The site on this helix-turn-helix transcriptional regulator from Vibrio parahaemolyticus posed a problem of mixed chemistry. Nonpolar side chains, mostly on helices, lay among charged groups and serine-bearing loops, so a binder had to cover greasy surface without stranding polar atoms away from water. The binder was a nanobody, numbered here sequentially rather than by an antibody scheme.

Target sequence: MELSKPTKLLATGKVLELLGVSRSSLDKLGQDGKFPKPLRVVKNRNSWPDSEVRMMILVFSSDASDDVIKSKVKEIEEARKGLI

Starting nanobody: QVQLVESGGGLVQAGGSLRLSCVVSGSIDSKYISGWYRQAPGKQRELVAAISPTGLPGYVDSVKGRFTISKDNAKKTVYLQMNSLKPEDTADYFCNLPDLDSGSKAVWGQGTQVTVSS

All structures and outcomes were computed by modelling the complex, and none was confirmed by experiment.

In the starting model, the nanobody's CDR1 residue Ile33 lay against target Leu19 and Ile57. In CDR2, Ser52, Pro53, Thr54 and Leu56 covered target Glu17, Leu18, Leu19 and Arg54. Framework Tyr37 hydrogen-bonded to the backbone of target Ser61, while Leu47 met target Leu58, Ser61 and Ser62. In CDR3, Pro98 rested on target Ser61, Leu100 contacted target Leu19, Val21 and Phe60, and Asp101 hydrogen-bonded to target Ser25. Each design added nanobody substitutions to the best design so far and was compared with it.

## Design 1: Ala50Ile

Ala50Ile was predicted to bind much worse than the starting design. The CDR2 alanine had only grazed target Ile57, Leu58 and Ser61. Isoleucine suits such leucine and isoleucine neighbours chemically, but it gave no reliable binding mode, which suggested too little room for it.

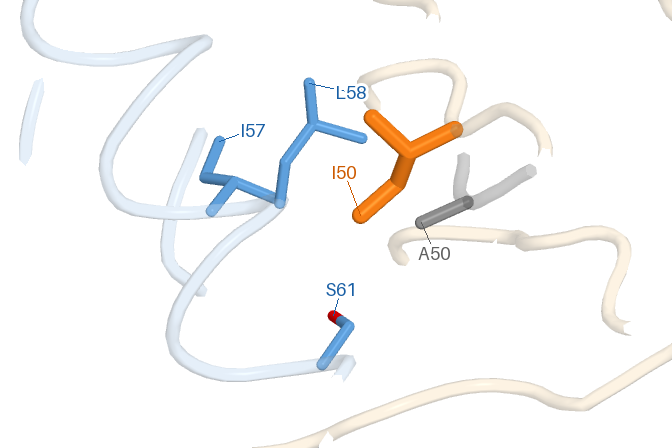
Ala50Ile beside target Ile57, Leu58 and Ser61, with the old side chain gray, the new one orange and target residues blue. Each close-up shows one of several predicted models, with close polar atoms joined by dashes; only those that persist from model to model count as bonds in the text.

## Design 2: Ser52Leu/Pro98Ile/Asp101Tyr

With Ser52Leu/Pro98Ile/Asp101Tyr, predicted affinity fell steeply. Larger side chains replaced the serine against target Leu18, the proline against target Ser61 and the aspartate bonded to target Ser25. The complex could not be modelled with confidence, and the loss could not be assigned to any one substitution.

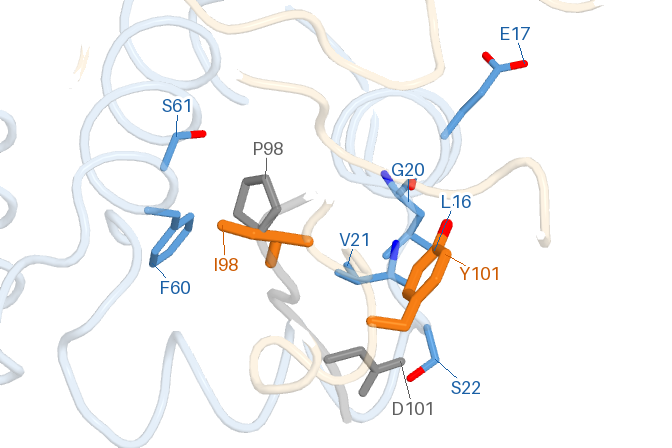
Asp101Tyr and Pro98Ile laid onto the earlier design's pose, near target Val21, Ser22, Phe60 and Ser61.

## Design 3: Ala50Trp

Predicted affinity decreased greatly with Ala50Trp. The alanine's light contact with target Ile57, Leu58 and Ser61 gave way to an uncertain complex. As with isoleucine, crowding was the likely cause.

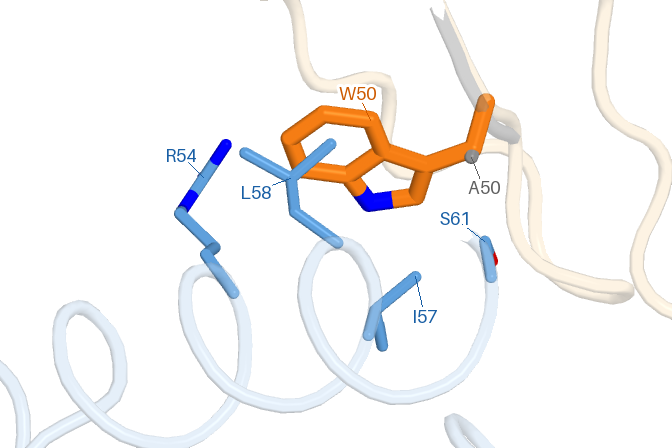
Ala50Trp laid onto the earlier design's pose, with target Arg54, Ile57, Leu58 and Ser61.

## Design 4: Leu56Val

Leu56Val was predicted to bind worse. The CDR2 leucine had spanned target Leu18 and Arg54, whose long side chain offers a nonpolar stem. Valine is shorter and branches nearer the backbone, so it may have fitted that surface poorly, although its placement was too uncertain to tell.

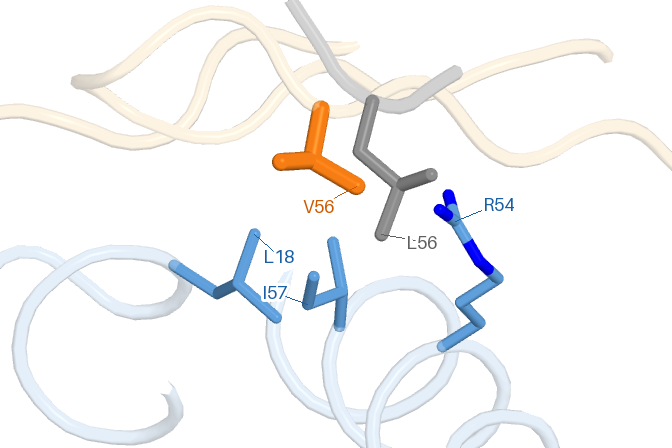
Leu56Val with target Leu18, Arg54 and Ile57.

## Design 5: Pro98Asp

Pro98Asp made predicted affinity fall. The proline had rested on target Ser61 and, through its ring, restrained the CDR3 backbone. Aspartate removed that restraint and added a charge that is costly to bury. Either could have mattered, but no dependable pose emerged.

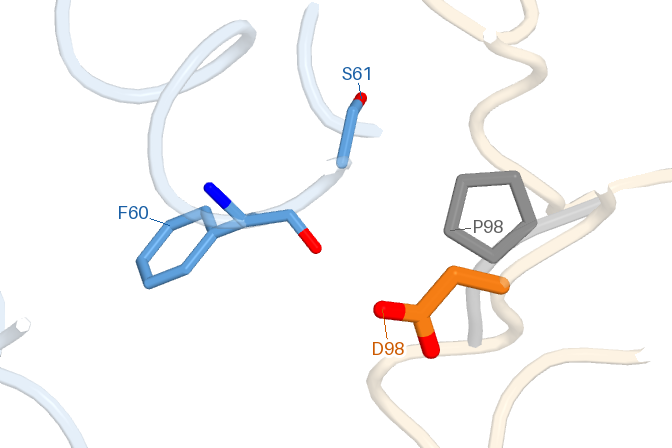
Pro98Asp beside target Phe60 and Ser61.

## Design 6: Gly58Val

With Gly58Val, predicted affinity rose sharply. The CDR2 glycine had scarcely reached target Leu58, whereas valine packed against target Arg54, Ile57 and Leu58, apparently filling a vacant space along that helix. The gain came even though nanobody Leu100 lost contact with target Leu19 and Asp101 lost its hydrogen bond to target Ser25. This became the best design so far.

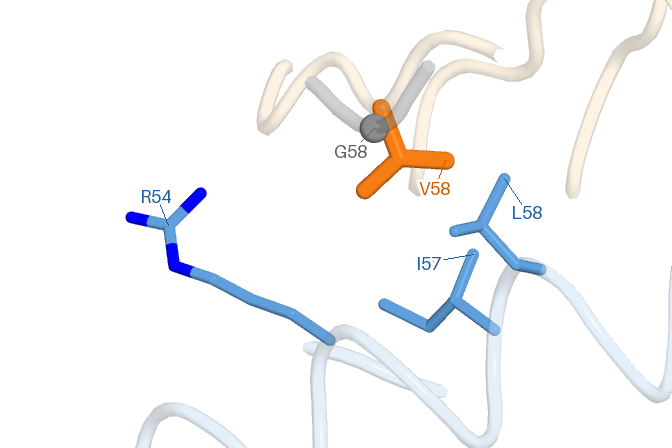
Gly58Val with target Arg54, Ile57 and Leu58.

## Design 7: Pro98Val

Pro98Val was predicted to bind worse than the Val58 design. Valine kept the contact with target Ser61, but its surroundings rearranged. Nanobody Ile33 reached target Ser61 and Tyr37 gained packing and a hydrogen bond at target Ser62, while Leu47 left both serines. The proline may have helped set how the framework met this loop.

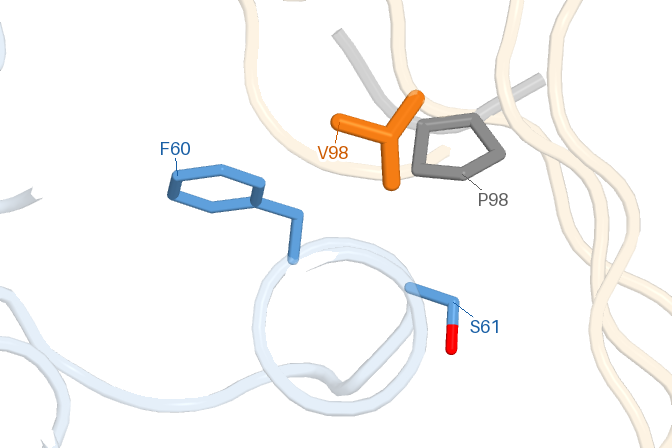
Pro98Val beside target Phe60 and Ser61.

## Design 8: Pro98Asn

Pro98Asn brought a large decrease in predicted affinity. Asparagine still touched target Ser61 and added hydrogen bonds to the backbone of target Phe60 and Ser61. Nanobody Ile33 and Tyr37 gained contacts there too, but Leu47 again left target Ser61 and Ser62. New hydrogen bonds must repay the cost of displacing water, and these apparently did not make up for the proline.

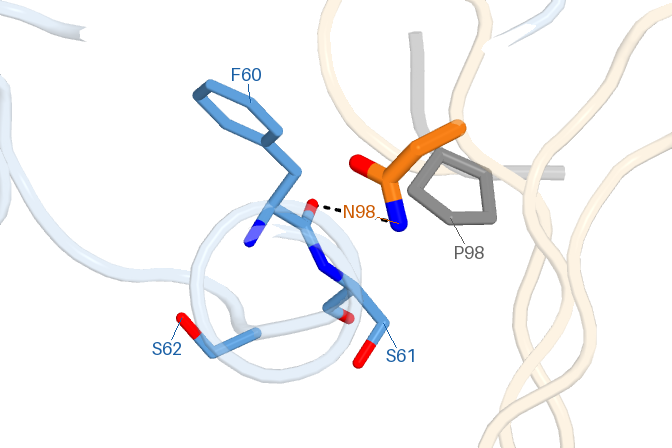
Pro98Asn with target Phe60, Ser61 and Ser62.

## Design 9: Pro53Ala/Pro98Val/Ser104Arg

Pro53Ala/Pro98Val/Ser104Arg left predicted affinity essentially unchanged. Ala53 traded the proline's packing on target Leu19 for a backbone hydrogen bond with target Leu18, possible because alanine has an amide hydrogen. Val98 only brushed target Phe60 and Ser61, and nanobody Leu47 again lost its serine contacts. Arg104 reached target Phe60 and Ile69, where the serine had had no lasting partner. Since Pro98Val alone was unfavorable, the other substitutions seemed to offset it. None was carried forward.

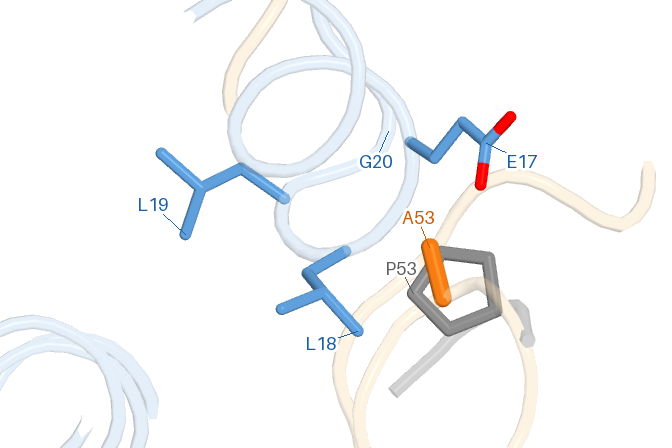
Pro53Ala with target Glu17, Leu18, Leu19 and Gly20.

## Design 10: Asp101Glu/Ser102Gly/Ser104Arg

Predicted affinity increased with Asp101Glu/Ser102Gly/Ser104Arg. Asp101 had been only just within reach of target Ser25. Glutamate, longer by a methylene, lay against target Val21 and Ser25 and hydrogen-bonded to target Ser22, its backbone and Ser25. Hydroxyls and backbone amides are natural partners for a carboxylate. Nanobody Ile33 and Leu100 also regained target Leu19.

Positions 102 and 104 made no persistent target contact before or after. Glu101 was thus the most visible explanation, though it was not tested alone. All three substitutions were carried into the new best design so far.

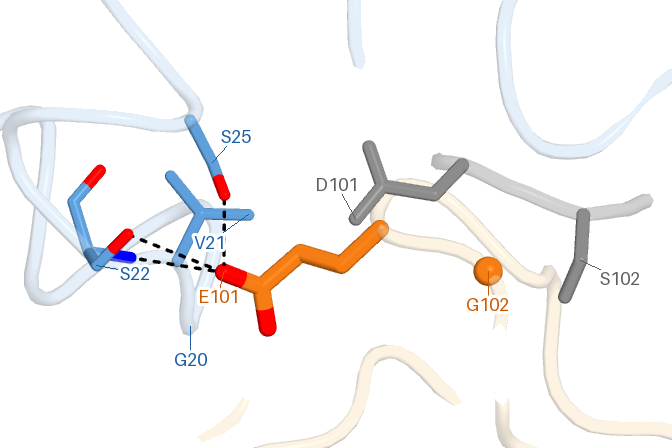
Asp101Glu and Ser102Gly with target Gly20, Val21, Ser22 and Ser25.

## Design 11: Lys31Arg/Pro98Val/Glu101Asp

Lys31Arg/Pro98Val/Glu101Asp was predicted to bind far worse. In CDR1, arginine firmed up the lysine's faint contact with target Gly20. Val98 loosened on target Ser61, and nanobody Ile33 lost target Leu19. Asp101 kept target Val21 and Ser25 but no longer bonded to target Ser22. This fitted a need for glutamate's reach, but Pro98Val had already been unfavorable alone.

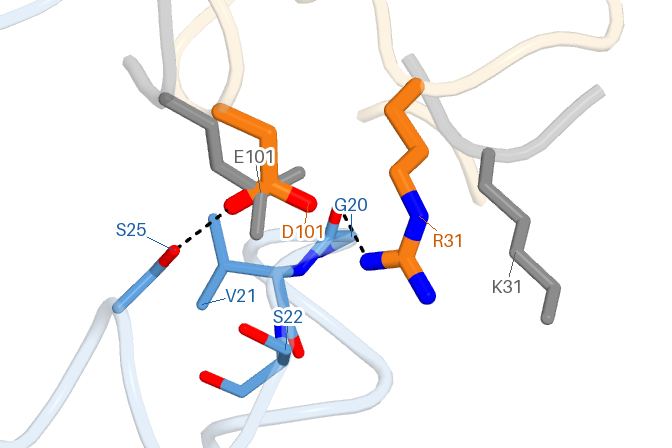
Glu101Asp and Lys31Arg with target Gly20, Val21, Ser22 and Ser25.

## Design 12: Thr54Phe

Predicted affinity fell a long way with Thr54Phe. Both threonine and phenylalanine lay against target Glu17, so the contacts did not explain the loss. A large nonpolar group may simply have been a poorer neighbour for a carboxylate than a small hydroxyl-bearing one.

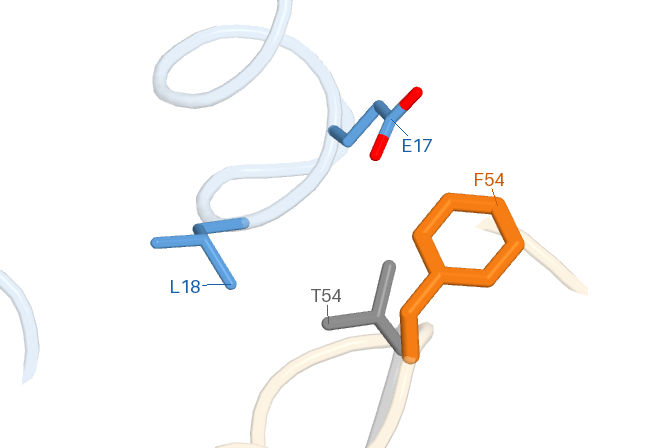
Thr54Phe beside target Glu17 and Leu18.

## Design 13: Ser52Arg/Pro98Met/Leu100Arg

Ser52Arg/Pro98Met/Leu100Arg was predicted to bind much worse. The nanobody shifted on the target. Arg52 left target Leu18 to hydrogen-bond with Ser61, and Met98 moved from target Ser61 to Ser62 and Asp63. Arg100 bonded to the backbone of target Phe60, Ser62 and Ala64, still touching Phe60 but giving up the leucine's contacts with target Leu19 and Val21. Nanobody Ile33 also lost target Leu19 and Ile57. Together, the substitutions seemed to trade nonpolar burial for less valuable polar contacts.

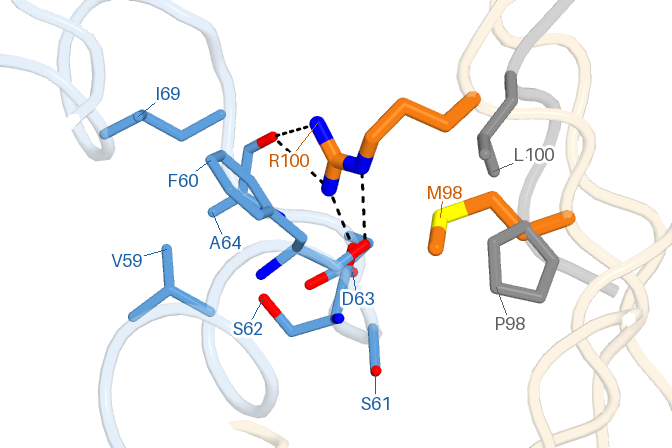
Leu100Arg and Pro98Met near target Phe60, Ser61, Ser62, Asp63 and Ala64, with the old binder laid onto the new pose.

## Design 14: Ala50Glu

With Ala50Glu, predicted affinity decreased sharply. Alanine had lightly touched target Ile57 and Ser61, while glutamate gave no trustworthy complex. Burying a charge may have added to the cost, but the feature shared with isoleucine and tryptophan was greater size.

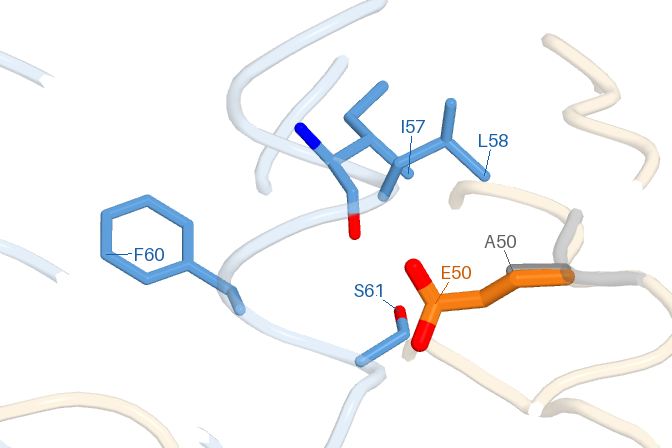
Ala50Glu laid onto the earlier design's pose, with target Ile57, Leu58, Phe60 and Ser61.

## Design 15: Leu56Ile/Val58Thr/Pro98Gly

Leu56Ile/Val58Thr/Pro98Gly produced a large fall in predicted affinity. It changed the branching against target Leu18 and Arg54, put a hydroxyl where valine had met target Ile57 and Leu58, and freed the backbone beside target Ser61. Each was a plausible cost, but the pose was unreliable and their effects could not be separated.

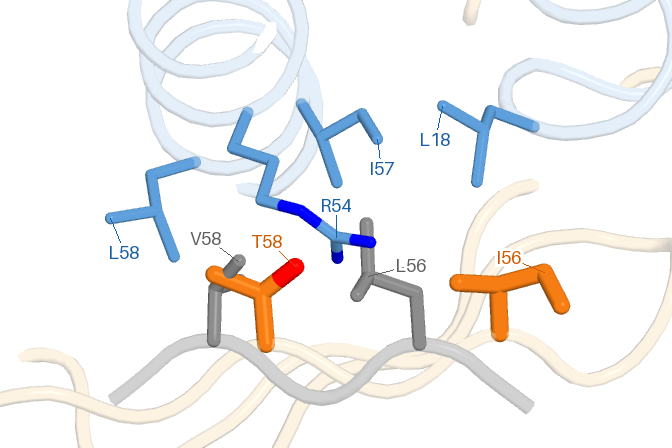
Val58Thr and Leu56Ile with target Leu18, Arg54, Ile57 and Leu58.

## Design 16: Asp29Ser/Pro98Val/Lys105Arg

Asp29Ser/Pro98Val/Lys105Arg was predicted to bind far worse. Position 29 in CDR1 and position 105 in CDR3 stayed out of regular contact, and Val98 still met target Ser61. Nanobody Tyr37 gained contacts with target Ser62 and Asp63, and Arg104 bonded to the backbone of target Phe60. However, Ile33 lost target Leu19 and Glu101 lost its packing on target Ser25. Pro98Val was a likely contributor, though perhaps not the only one.

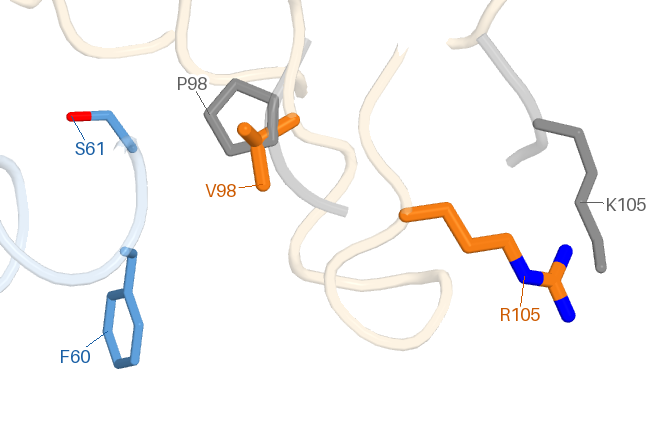
Pro98Val and Lys105Arg with target Phe60 and Ser61.

## Design 17: Lys31Leu

Predicted affinity decreased with Lys31Leu. Lysine had skimmed target Leu19 and Gly20, and leucine skimmed only Gly20. Such marginal contacts offered little explanation, beyond showing that the leucine found no nonpolar surface to settle on.

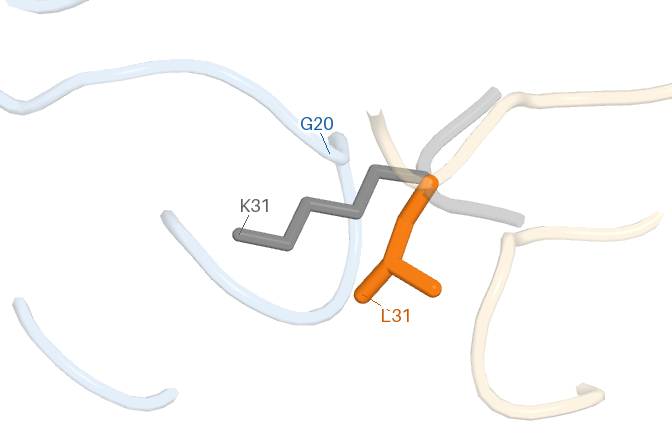
Lys31Leu near target Gly20.

## Design 18: Thr54Leu/Pro57Ala/Tyr59His

With Thr54Leu/Pro57Ala/Tyr59His, predicted affinity fell sharply. Leu54 added target Leu18 to the threonine's contact with Glu17. The backbone of Ala57 hydrogen-bonded to target Arg54, which the proline had only grazed, and His59 remained as peripheral to target Leu58 as the tyrosine had been. These gains did not explain the result. Nonpolar bulk beside target Glu17, as with Phe54, or a less rigid CDR2 may have been responsible.

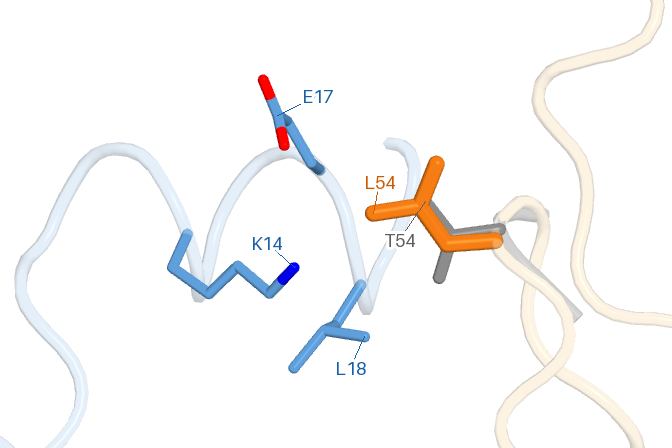
Thr54Leu with target Lys14, Glu17 and Leu18.

## Design 19: Leu56Ile/Val58Asn/Glu101Ser

Leu56Ile/Val58Asn/Glu101Ser was predicted to bind worse. Ile56 kept target Leu18 but lost Arg54. Asn58 hydrogen-bonded to target Arg54 and still packed against it and Leu58, but lost target Ile57. Ser101 was too short to keep the glutamate's hydrogen bonds to target Ser22 and Ser25. Each position gave something up, so none could be singled out.

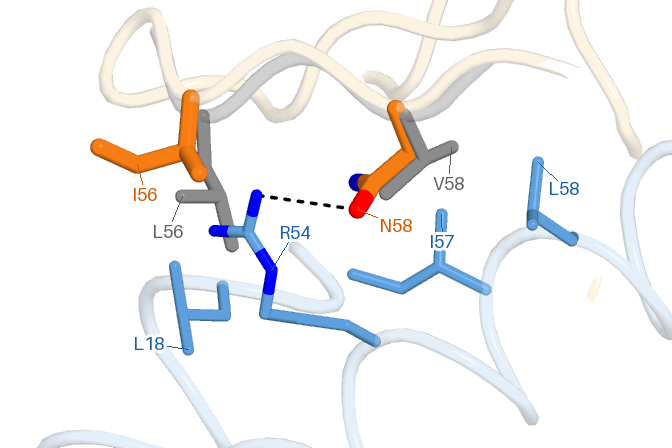
Val58Asn and Leu56Ile with target Leu18, Arg54, Ile57 and Leu58.

## The best design

The best overall was design 10, which carried Gly58Val/Asp101Glu/Ser102Gly/Ser104Arg. It had a confidently modelled interface and was predicted to bind far better than the starting nanobody.

Final nanobody: QVQLVESGGGLVQAGGSLRLSCVVSGSIDSKYISGWYRQAPGKQRELVAAISPTGLPVYVDSVKGRFTISKDNAKKTVYLQMNSLKPEDTADYFCNLPDLEGGRKAVWGQGTQVTVSS

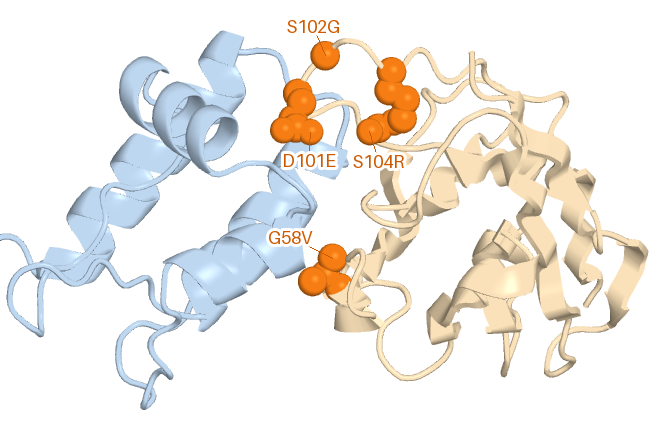
The whole final complex, with the target pale blue, the binder pale orange and the side chains that differ from the start as orange spheres.

## What this target wants

The predictions favored close nonpolar coverage of target Leu18, Leu19, Val21, Ile57, Leu58 and Phe60. The clearest gain came from a compact hydrophobic side chain, valine, at nanobody position 58, against target Arg54, Ile57 and Leu58. Leucine was preferred at nanobody position 56, and Ile33 and Leu100 completed the coverage, although neither was varied alone.

At the polar edges, the predictions favored glutamate at nanobody position 101, long enough to reach target Ser22 and Ser25, though it was only tested together with Gly102 and Arg104. They also favored keeping nanobody Pro98 against target Ser61, alongside framework Tyr37 and Leu47, and the small, polar Thr54 beside target Glu17.

The changes they disfavored on the nanobody were enlarging Ala50, replacing Pro98, putting nonpolar bulk at position 54 and swapping Lys31 for leucine. Extra hydrogen bonds were no assurance of higher predicted affinity, and the designs that did best kept their nonpolar packing largely intact.